# Side-chain changes in a minibinder against a YdhG-like protein

The starting design is an 86-residue minibinder that sets three helices and a loop against its target, a bacterial YdhG-like domain-containing protein. All structures and outcomes here are computed predictions, untested by experiment.

Target sequence: MAKAKRARTTGSNPASIDAYLATVTGERCVALDRLRKAIKSIVPGAVECISYGMPAFRVDGRVVAGFLATAKGCSYYPFSGSTLAALAADLDGYKQTPGSLHFDPEAPLPLRLVRKLIKTRLAE

Starting binder: SNAFLLRTLKVAKRLVKKYGLPKEMVDPVAFLYTILYDAYAGYGASEENIEFETPINYMKKMLKELGPEGEEAFKELEEEAKREAQ

A model of the two together, with the target as the first chain:
């Protein structure tokens, strides 16, 4: 059956970041795929995963980045209580909550900023 | 300041200890606090995707599988995140 869905079961996670992004519509999908590619370019050895139900990246056994499509746009998660604070000057103009950075899909995080987020997290 | 952002880890450590959860649950609980806070601050995950559970629901089930202590830990964590996001 062409419309048969495997995800009728309770507790379904996406099997991959590709599967997650296939469910994200519009500019959020483009922005998150761009972010995914930026992260892989900065850390080519990063392993894509689904961690805690979220698209994520693992380096040396640690989850160091993740992202979601949100009701208001896109979010980035360093999985750290200190990464965003250490970059406060670079994050001026971006919305933050504790442990998360929010951005509009029409204003994707520039590569230089993603590099700082990743490098700062890895140095912790 | 870092004290503000370190609150998520502090809350997680306190609740893991209070409810006798495995110590390896500190990081997952800290992350759960983050996404609960986001939801109550209006930055929650989109719920249009009916095929996949949201991270909050996934982690709620994970805590529930630890037994009543995990379920109570979730309730307290959610109340704290809601309070702090207000």
């Amino acid at each position: 059956m062409a419309k048969a869905k495997r995800a009728r079961t309770t507790g379904s996670n996406p099997a991959s970041i590709d599967a997650y992004l296939a469910t994200v519509t519009g500019e959020r999908c483009v922005a998150l795929d761009r972010l995914r590619k930026a992260i892989k370019s900065i850390v080519p050895g990063a392993v894509e995963c689904i961690s805690y139900g979220m698209p994520a990246f693992r380096v040396d056994g640690r989850v160091v980045a993740g992202f979601l499509a949100t009701a208001k746009g896109c979010s980035y998660y360093p999985f750290s209580g200190s990464t965003l604070a250490a970059l406060a000057a670079d994050l001026d103009g971006y919305k933050q909550t504790p442990g998360s950075l929010h951005f509009d899909p029409e204003a994707p995080l520039p590569l230089r900023l993603v590099r700082k987020l990743i490098k700062t997290r890895l140095a912790e | 300041s870092n004290a503000f952002l370190l609150r998520t880890l502090k809350v997680a450590k306190r609740l893991v200890k209070k409810y006798g959860l495995p110590k390896e649950m500190v990081d997952p609980v800290a992350f759960l606090y983050t996404i609960l806070y986001d939801a109550y601050a209006g930055y929650g995950a989109s719920e249009e995707n009916i095929e996949f559970e949201t991270p909050i629901n996934y982690m709620k089930k994970m805590l529930k599988e630890l037994g009543p202590e995990g379920e109570e830990a979730f309730k307290e964590l959610e109340e704290e995140a809601k309070r702090e996001a207000q």

The binder's first helix lies against target G81 and P98. Its second rests F31 among target Y52, M54, Y77 and F79, while D38 hydrogen-bonds to target Y77, T97 and S100. The following loop runs past target A71 and K72, and the third helix reaches target N13, Y52 and L68.

Each candidate makes one change to the baseline, meaning the best design so far, and is compared with it.

## F4Y

What happens to binding if F4Y is introduced in the first helix?

Prediction: Binding is expected to increase. Phenylalanine rests on target P98, and tyrosine keeps that contact while also reaching T97. A ring with a polar tip may suit this target loop, although binder D38 loses its hydrogen bond to target Y77 and binder Y43 leaves target K95. F4Y joins the baseline.

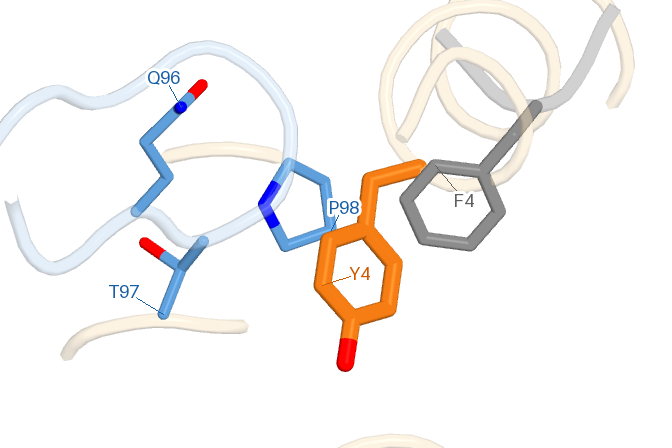
F4Y beside target Q96, T97 and P98, with the old side chain gray, the new one orange and target residues blue. These views use one predicted model apiece and draw its polar contacts as dashes; the text counts only contacts that most of the models share.

## G44M

Should G44M, in the binder's loop, be considered a gain-of-binding variant?

Prediction: No, it loses predicted binding. In the baseline, glycine only grazes target A71. Methionine forms a backbone hydrogen bond there, but binder Y4 loses target T97. Glycine permits backbone angles that other residues resist, so a side chain may strain this loop. G44 stays.

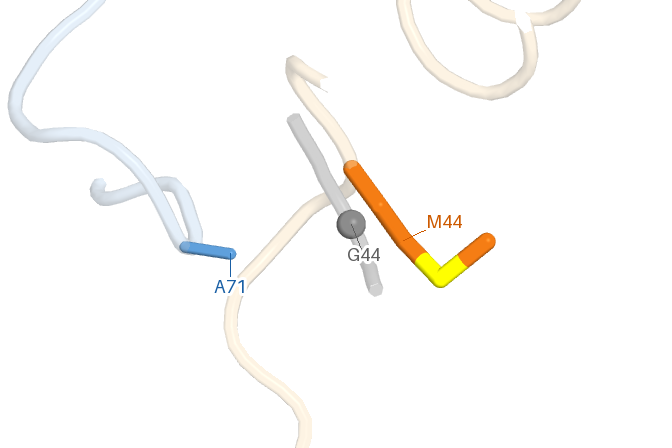
G44M beside target A71.

## D38L

Would D38L, in the second helix, strengthen the binder's grip?

Prediction: No, the modelled grip is far weaker. Aspartate hydrogen-bonds to target T97 and S100, which a leucine side chain cannot do. Losing these polar links is a plausible cause, but the candidate cannot be placed reliably on the target, so its contacts are unknown. D38 stays.

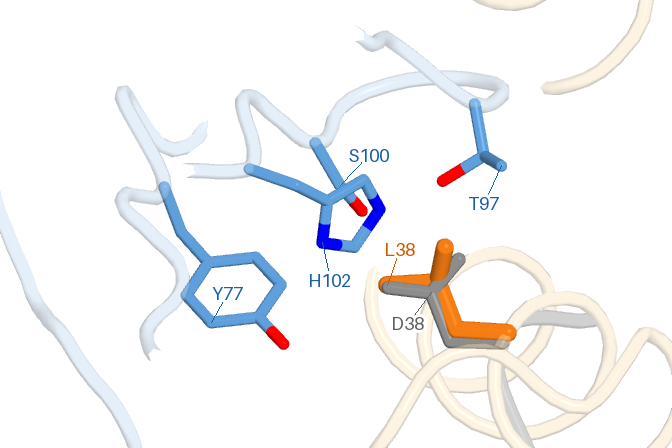
D38L overlaid on the baseline's pose, with target Y77, T97, S100 and H102.

## G44L

Would G44L, in the loop, hurt how the binder sticks?

Prediction: Yes, it is predicted to hurt badly. Where glycine brushes target A71, leucine also brushes L68, T70 and Y77, without settling against any. Binder D38, A41 and Y43 gain hydrogen bonds, so the contacts alone do not explain the drop. As with methionine, the loop may accommodate bulk poorly, and glycine is kept.

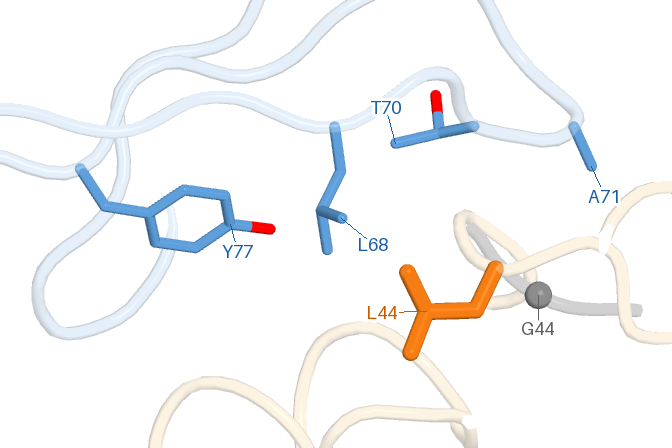
G44L with target L68, T70, A71 and Y77.

## T34L

How does binding respond to T34L in the second helix?

Prediction: Computed binding decreases. Threonine touches target Y77 and G99 and hydrogen-bonds to the backbone of P98, whereas leucine retains only G99. Contacts elsewhere are both gained and lost. The site appears to prefer a small side chain that can donate a hydrogen bond, and T34 remains.

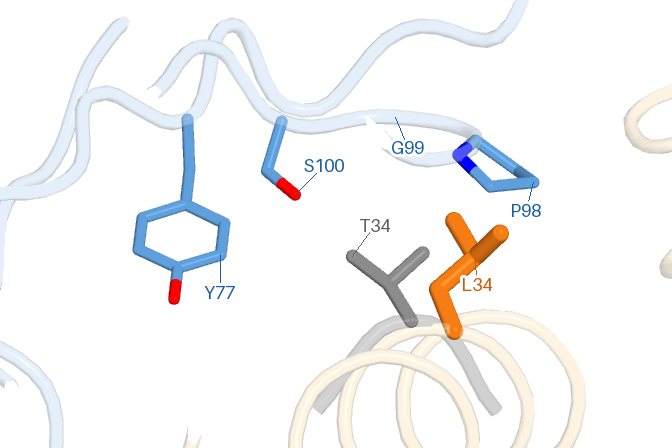
T34L with target Y77, P98, G99 and S100.

## P28F

Does P28F, in the second helix, count as a gain-of-binding change?

Prediction: No, it is expected to lose binding. Both residues lean on target Y52, so the larger ring finds no new partner, though binder P55 gains target M54. These contacts leave the loss unexplained; proline may help shape this early part of the helix. P28 remains.

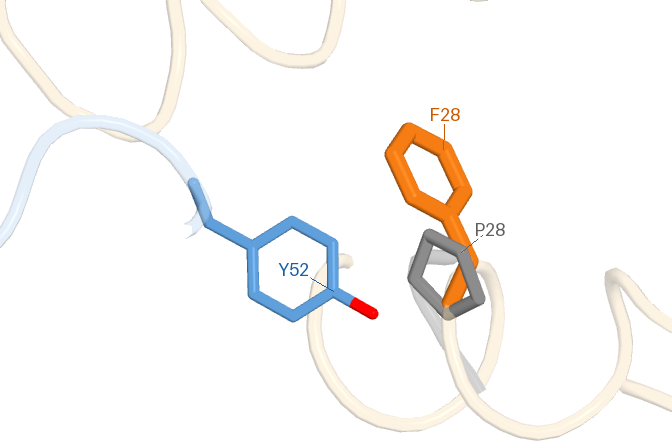
P28F beside target Y52.

## E51G

Would E51G, in the third helix, tighten the binder's hold?

Prediction: No, it loosens the predicted hold. Glutamate forms a salt bridge with target R28 and lies against A69 and T70, while glycine merely skims target T9 and S12. Binder Y58 also loses target G53. The missing charge pair probably matters, and glycine may destabilize the helix too. E51 is kept.

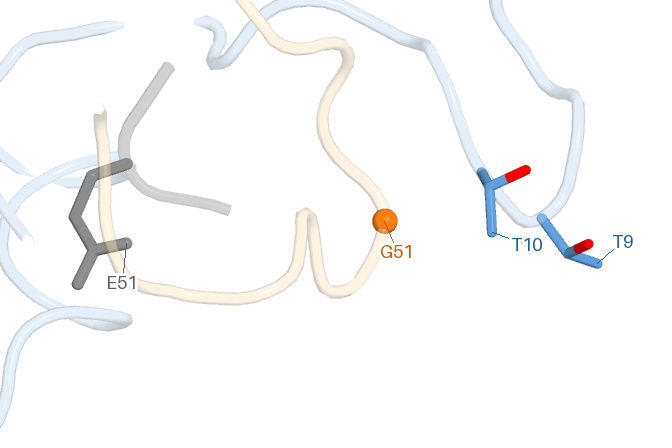
E51G near target T9 and T10, with the old binder overlaid on the new pose.

## F31L

Would F31L, in the second helix, impair binding?

Prediction: No, it is actually predicted to help. Leucine gives up phenylalanine's contact with target Y77 but keeps Y52, M54 and F79, and binder P55 gains target G53. A smaller, branched side chain may settle more comfortably into this hydrophobic patch. F31L joins F4Y in the baseline.

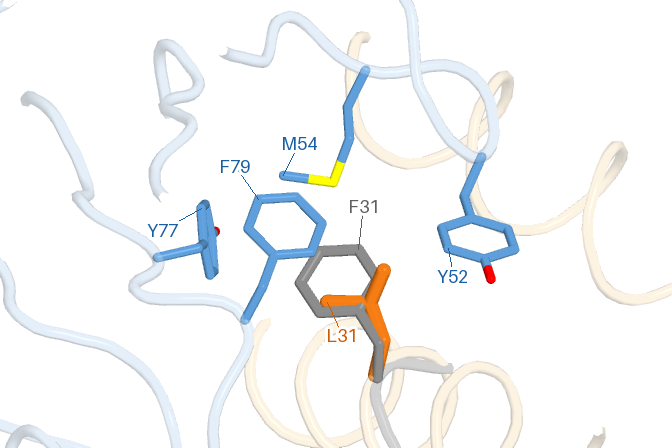
F31L among target Y52, M54, Y77 and F79.

## Y43L

What does Y43L, in the loop, do to binding?

Prediction: Modelled binding decreases. Tyrosine spans target T70, K72 and H102, and its backbone hydrogen-bonds to that of A71. Leucine touches only K95 and H102. Among other shifts, binder F52 loses target L68 and T70, suggesting that the aromatic ring helps position this whole stretch. Y43 stays.

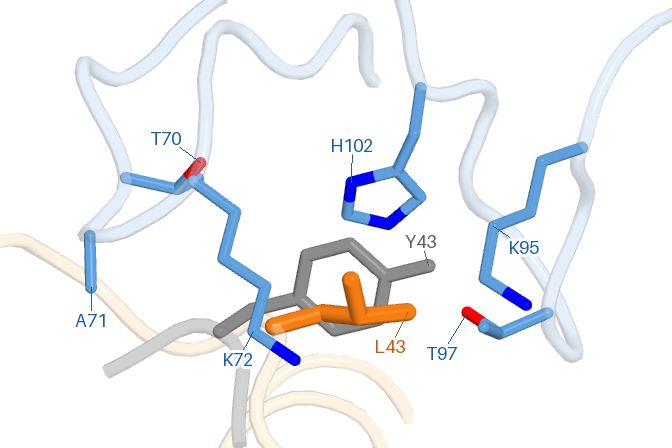
Y43L with target T70, A71, K72, K95, T97 and H102.

## T8P

Is T8P, in the first helix, a gain-of-binding variant?

Prediction: Yes, it gains predicted binding. Threonine and proline both sit against target P98, but binder L6 now reaches target A85, and binder Y43 reaches target T97. Proline usually disrupts helices, yet here its rigid ring may set the helix at a more favorable angle. T8P is carried forward with F4Y and F31L.

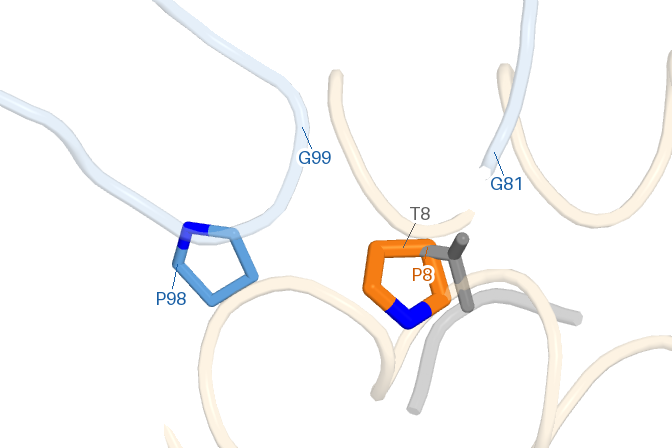
T8P beside target G81, P98 and G99.

## Y43E

Would Y43E, in the loop, strengthen the grip on the target?

Prediction: No, the grip is expected to weaken. Glutamate forms salt bridges with target K72 and K95, but gives up tyrosine's packing against T70, K72, T97 and H102 and the backbone bond to A71. Charge pairs with flexible lysines may be worth less than a broad ring, consistent with the leucine result. Tyrosine is kept.

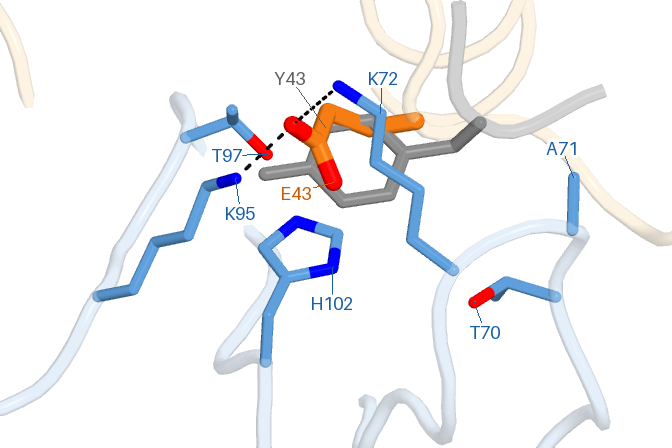
Y43E with target T70, A71, K72, K95, T97 and H102.

## F52Y

Would F52Y, in the third helix, harm the binder's attachment?

Prediction: No, it likely has no real effect on modelled binding. The binder's phenylalanine meets target L68 and T70, and tyrosine keeps only L68. The added hydroxyl finds no hydrogen-bond partner on the target, and either ring seems adequate. The baseline retains F52.

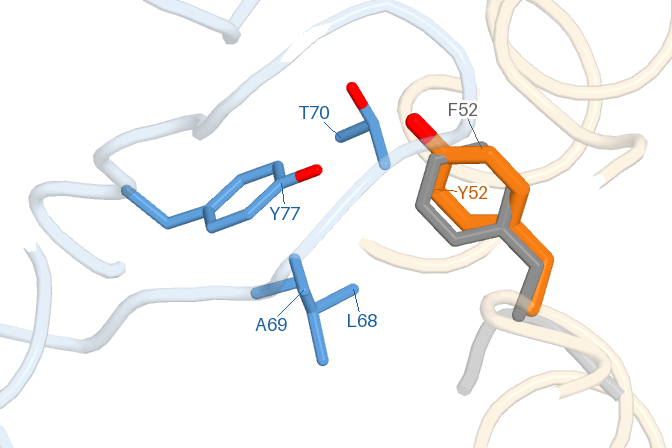
Binder F52Y with target L68, A69, T70 and Y77.

## Y58V

What happens to binding with Y58V in the third helix?

Prediction: Computed binding stays about level. Valine contacts target N13 and Y52, just as tyrosine does. Nearby, binder E53 gains target T10, while binder T54 gains a hydrogen bond to the target S12 backbone and loses G53. The large ring appears dispensable, but without a clear gain Y58 stays.

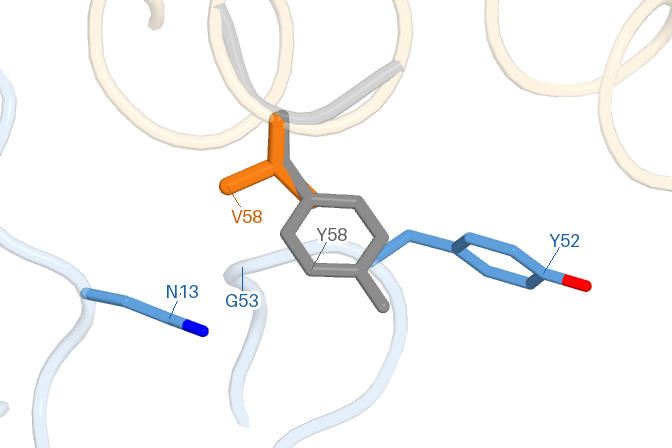
Y58V with target N13, Y52 and G53.

## E48Q

Should E48Q, in the loop, be classed as a gain in binding?

Prediction: No, the expected effect is neutral. Neither glutamate nor glutamine keeps a lasting contact with the target, which probably explains why removing the charge matters so little. The baseline is unchanged.

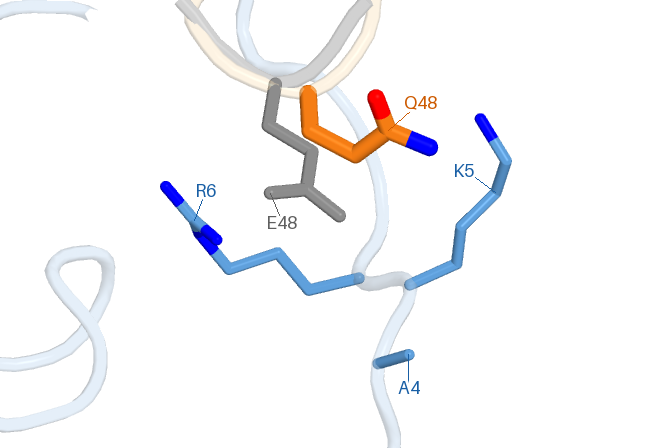
E48Q with target A4, K5 and R6.

## P8L

Would P8L, in the first helix, give a firmer grip?

Prediction: No, it greatly weakens the predicted grip. Leucine still meets target P98, but binder Y4, L5 and L6 lose target T97, Q96 and S82, respectively. New contacts, including binder L5 with target G81, do not compensate. Since threonine, proline and leucine all touch P98, proline's advantage may lie in how it seats the helix. P8 stays.

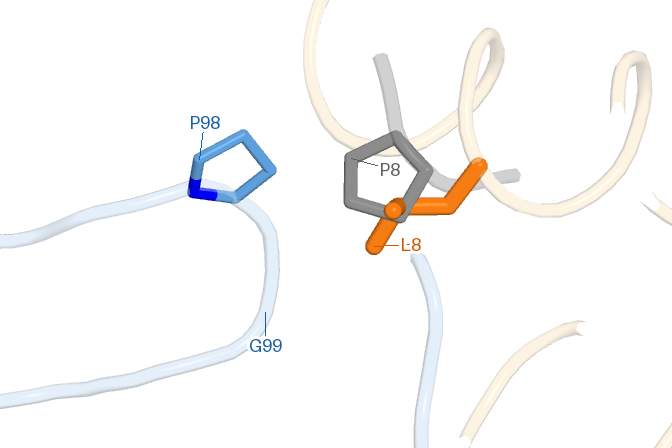
P8L beside target P98 and G99.

## I50M

Would I50M, in the third helix, make the binder stick less well?

Prediction: No, little effect is expected. Isoleucine has only a glancing contact with target R8, and methionine finds no consistent partner. The position seems peripheral to the interface, and I50 is kept.

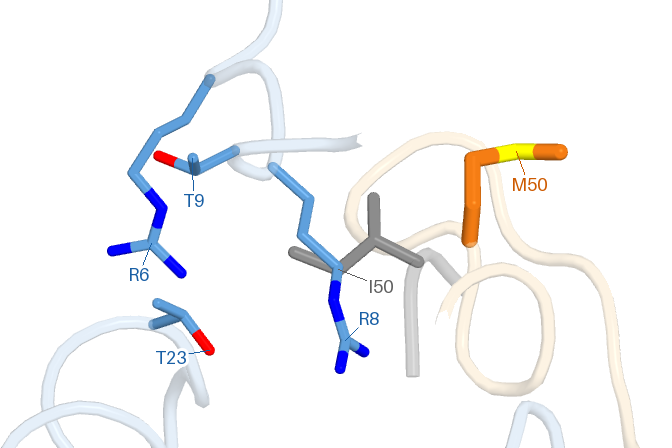
I50M with target R6, R8, T9 and T23.

## N2L

How does N2L, at the start of the first helix, affect binding?

Prediction: Modelled binding stays roughly where it is. Asparagine grazes target A85 and A88, while leucine sits more fully against A85. Binder T34 gains target S100 and binder L5 loses target Q96, so small effects may cancel. N2 remains.

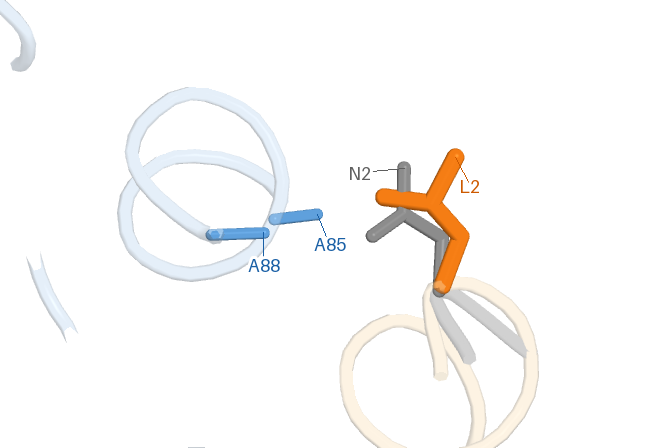
N2L beside target A85 and A88.

## The resulting design

Best binder overall: SNAYLLRPLKVAKRLVKKYGLPKEMVDPVALLYTILYDAYAGYGASEENIEFETPINYMKKMLKELGPEGEEAFKELEEEAKREAQ

This design carries F4Y, T8P and F31L. It is predicted to bind far better than the starting design, and its interface is modelled with confidence.

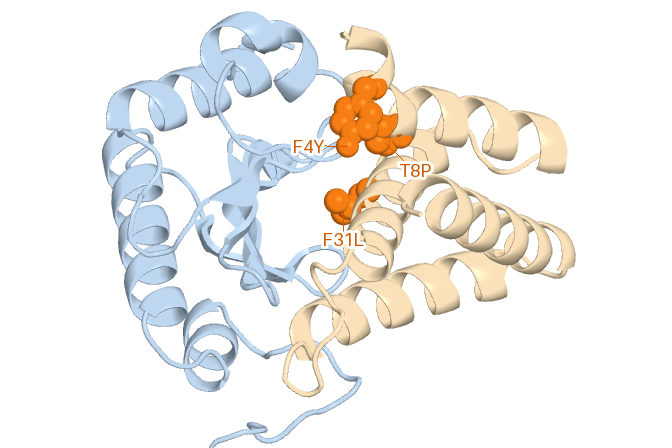
The final complex, with the target pale blue, the binder pale orange and side chains that differ from the start as orange spheres.

## What this target wants from a binder

Around the target loop from T97 to S100, the predictions favor close packing combined with hydrogen bonds. Binder Y4 supplies a polar-tipped ring, and P8 a compact, rigid contact with target P98. Binder T34 bonds to the target backbone, and D38 to target T97 and S100.

On the hydrophobic patch of target Y52, M54 and F79, they favor leucine over phenylalanine at binder position 31, with proline nearby at 28. Along target A69 to K72, they favor a binder with aromatic tyrosine at 43, glycine at 44 and, at 51, a glutamate that also pairs with target R28. Binder positions 2, 48, 50, 52 and 58 each tolerate the one alternative tried.

The predictions argue most strongly against leucine at binder positions 8, 38 and 44. They also disfavor added bulk at 28 or 34, methionine at 44, glycine at 51, and leucine or glutamate in place of the ring at 43. A larger hydrophobic side chain or a new salt bridge is therefore best weighed against the hydrogen bonds, packing and backbone shape it may displace.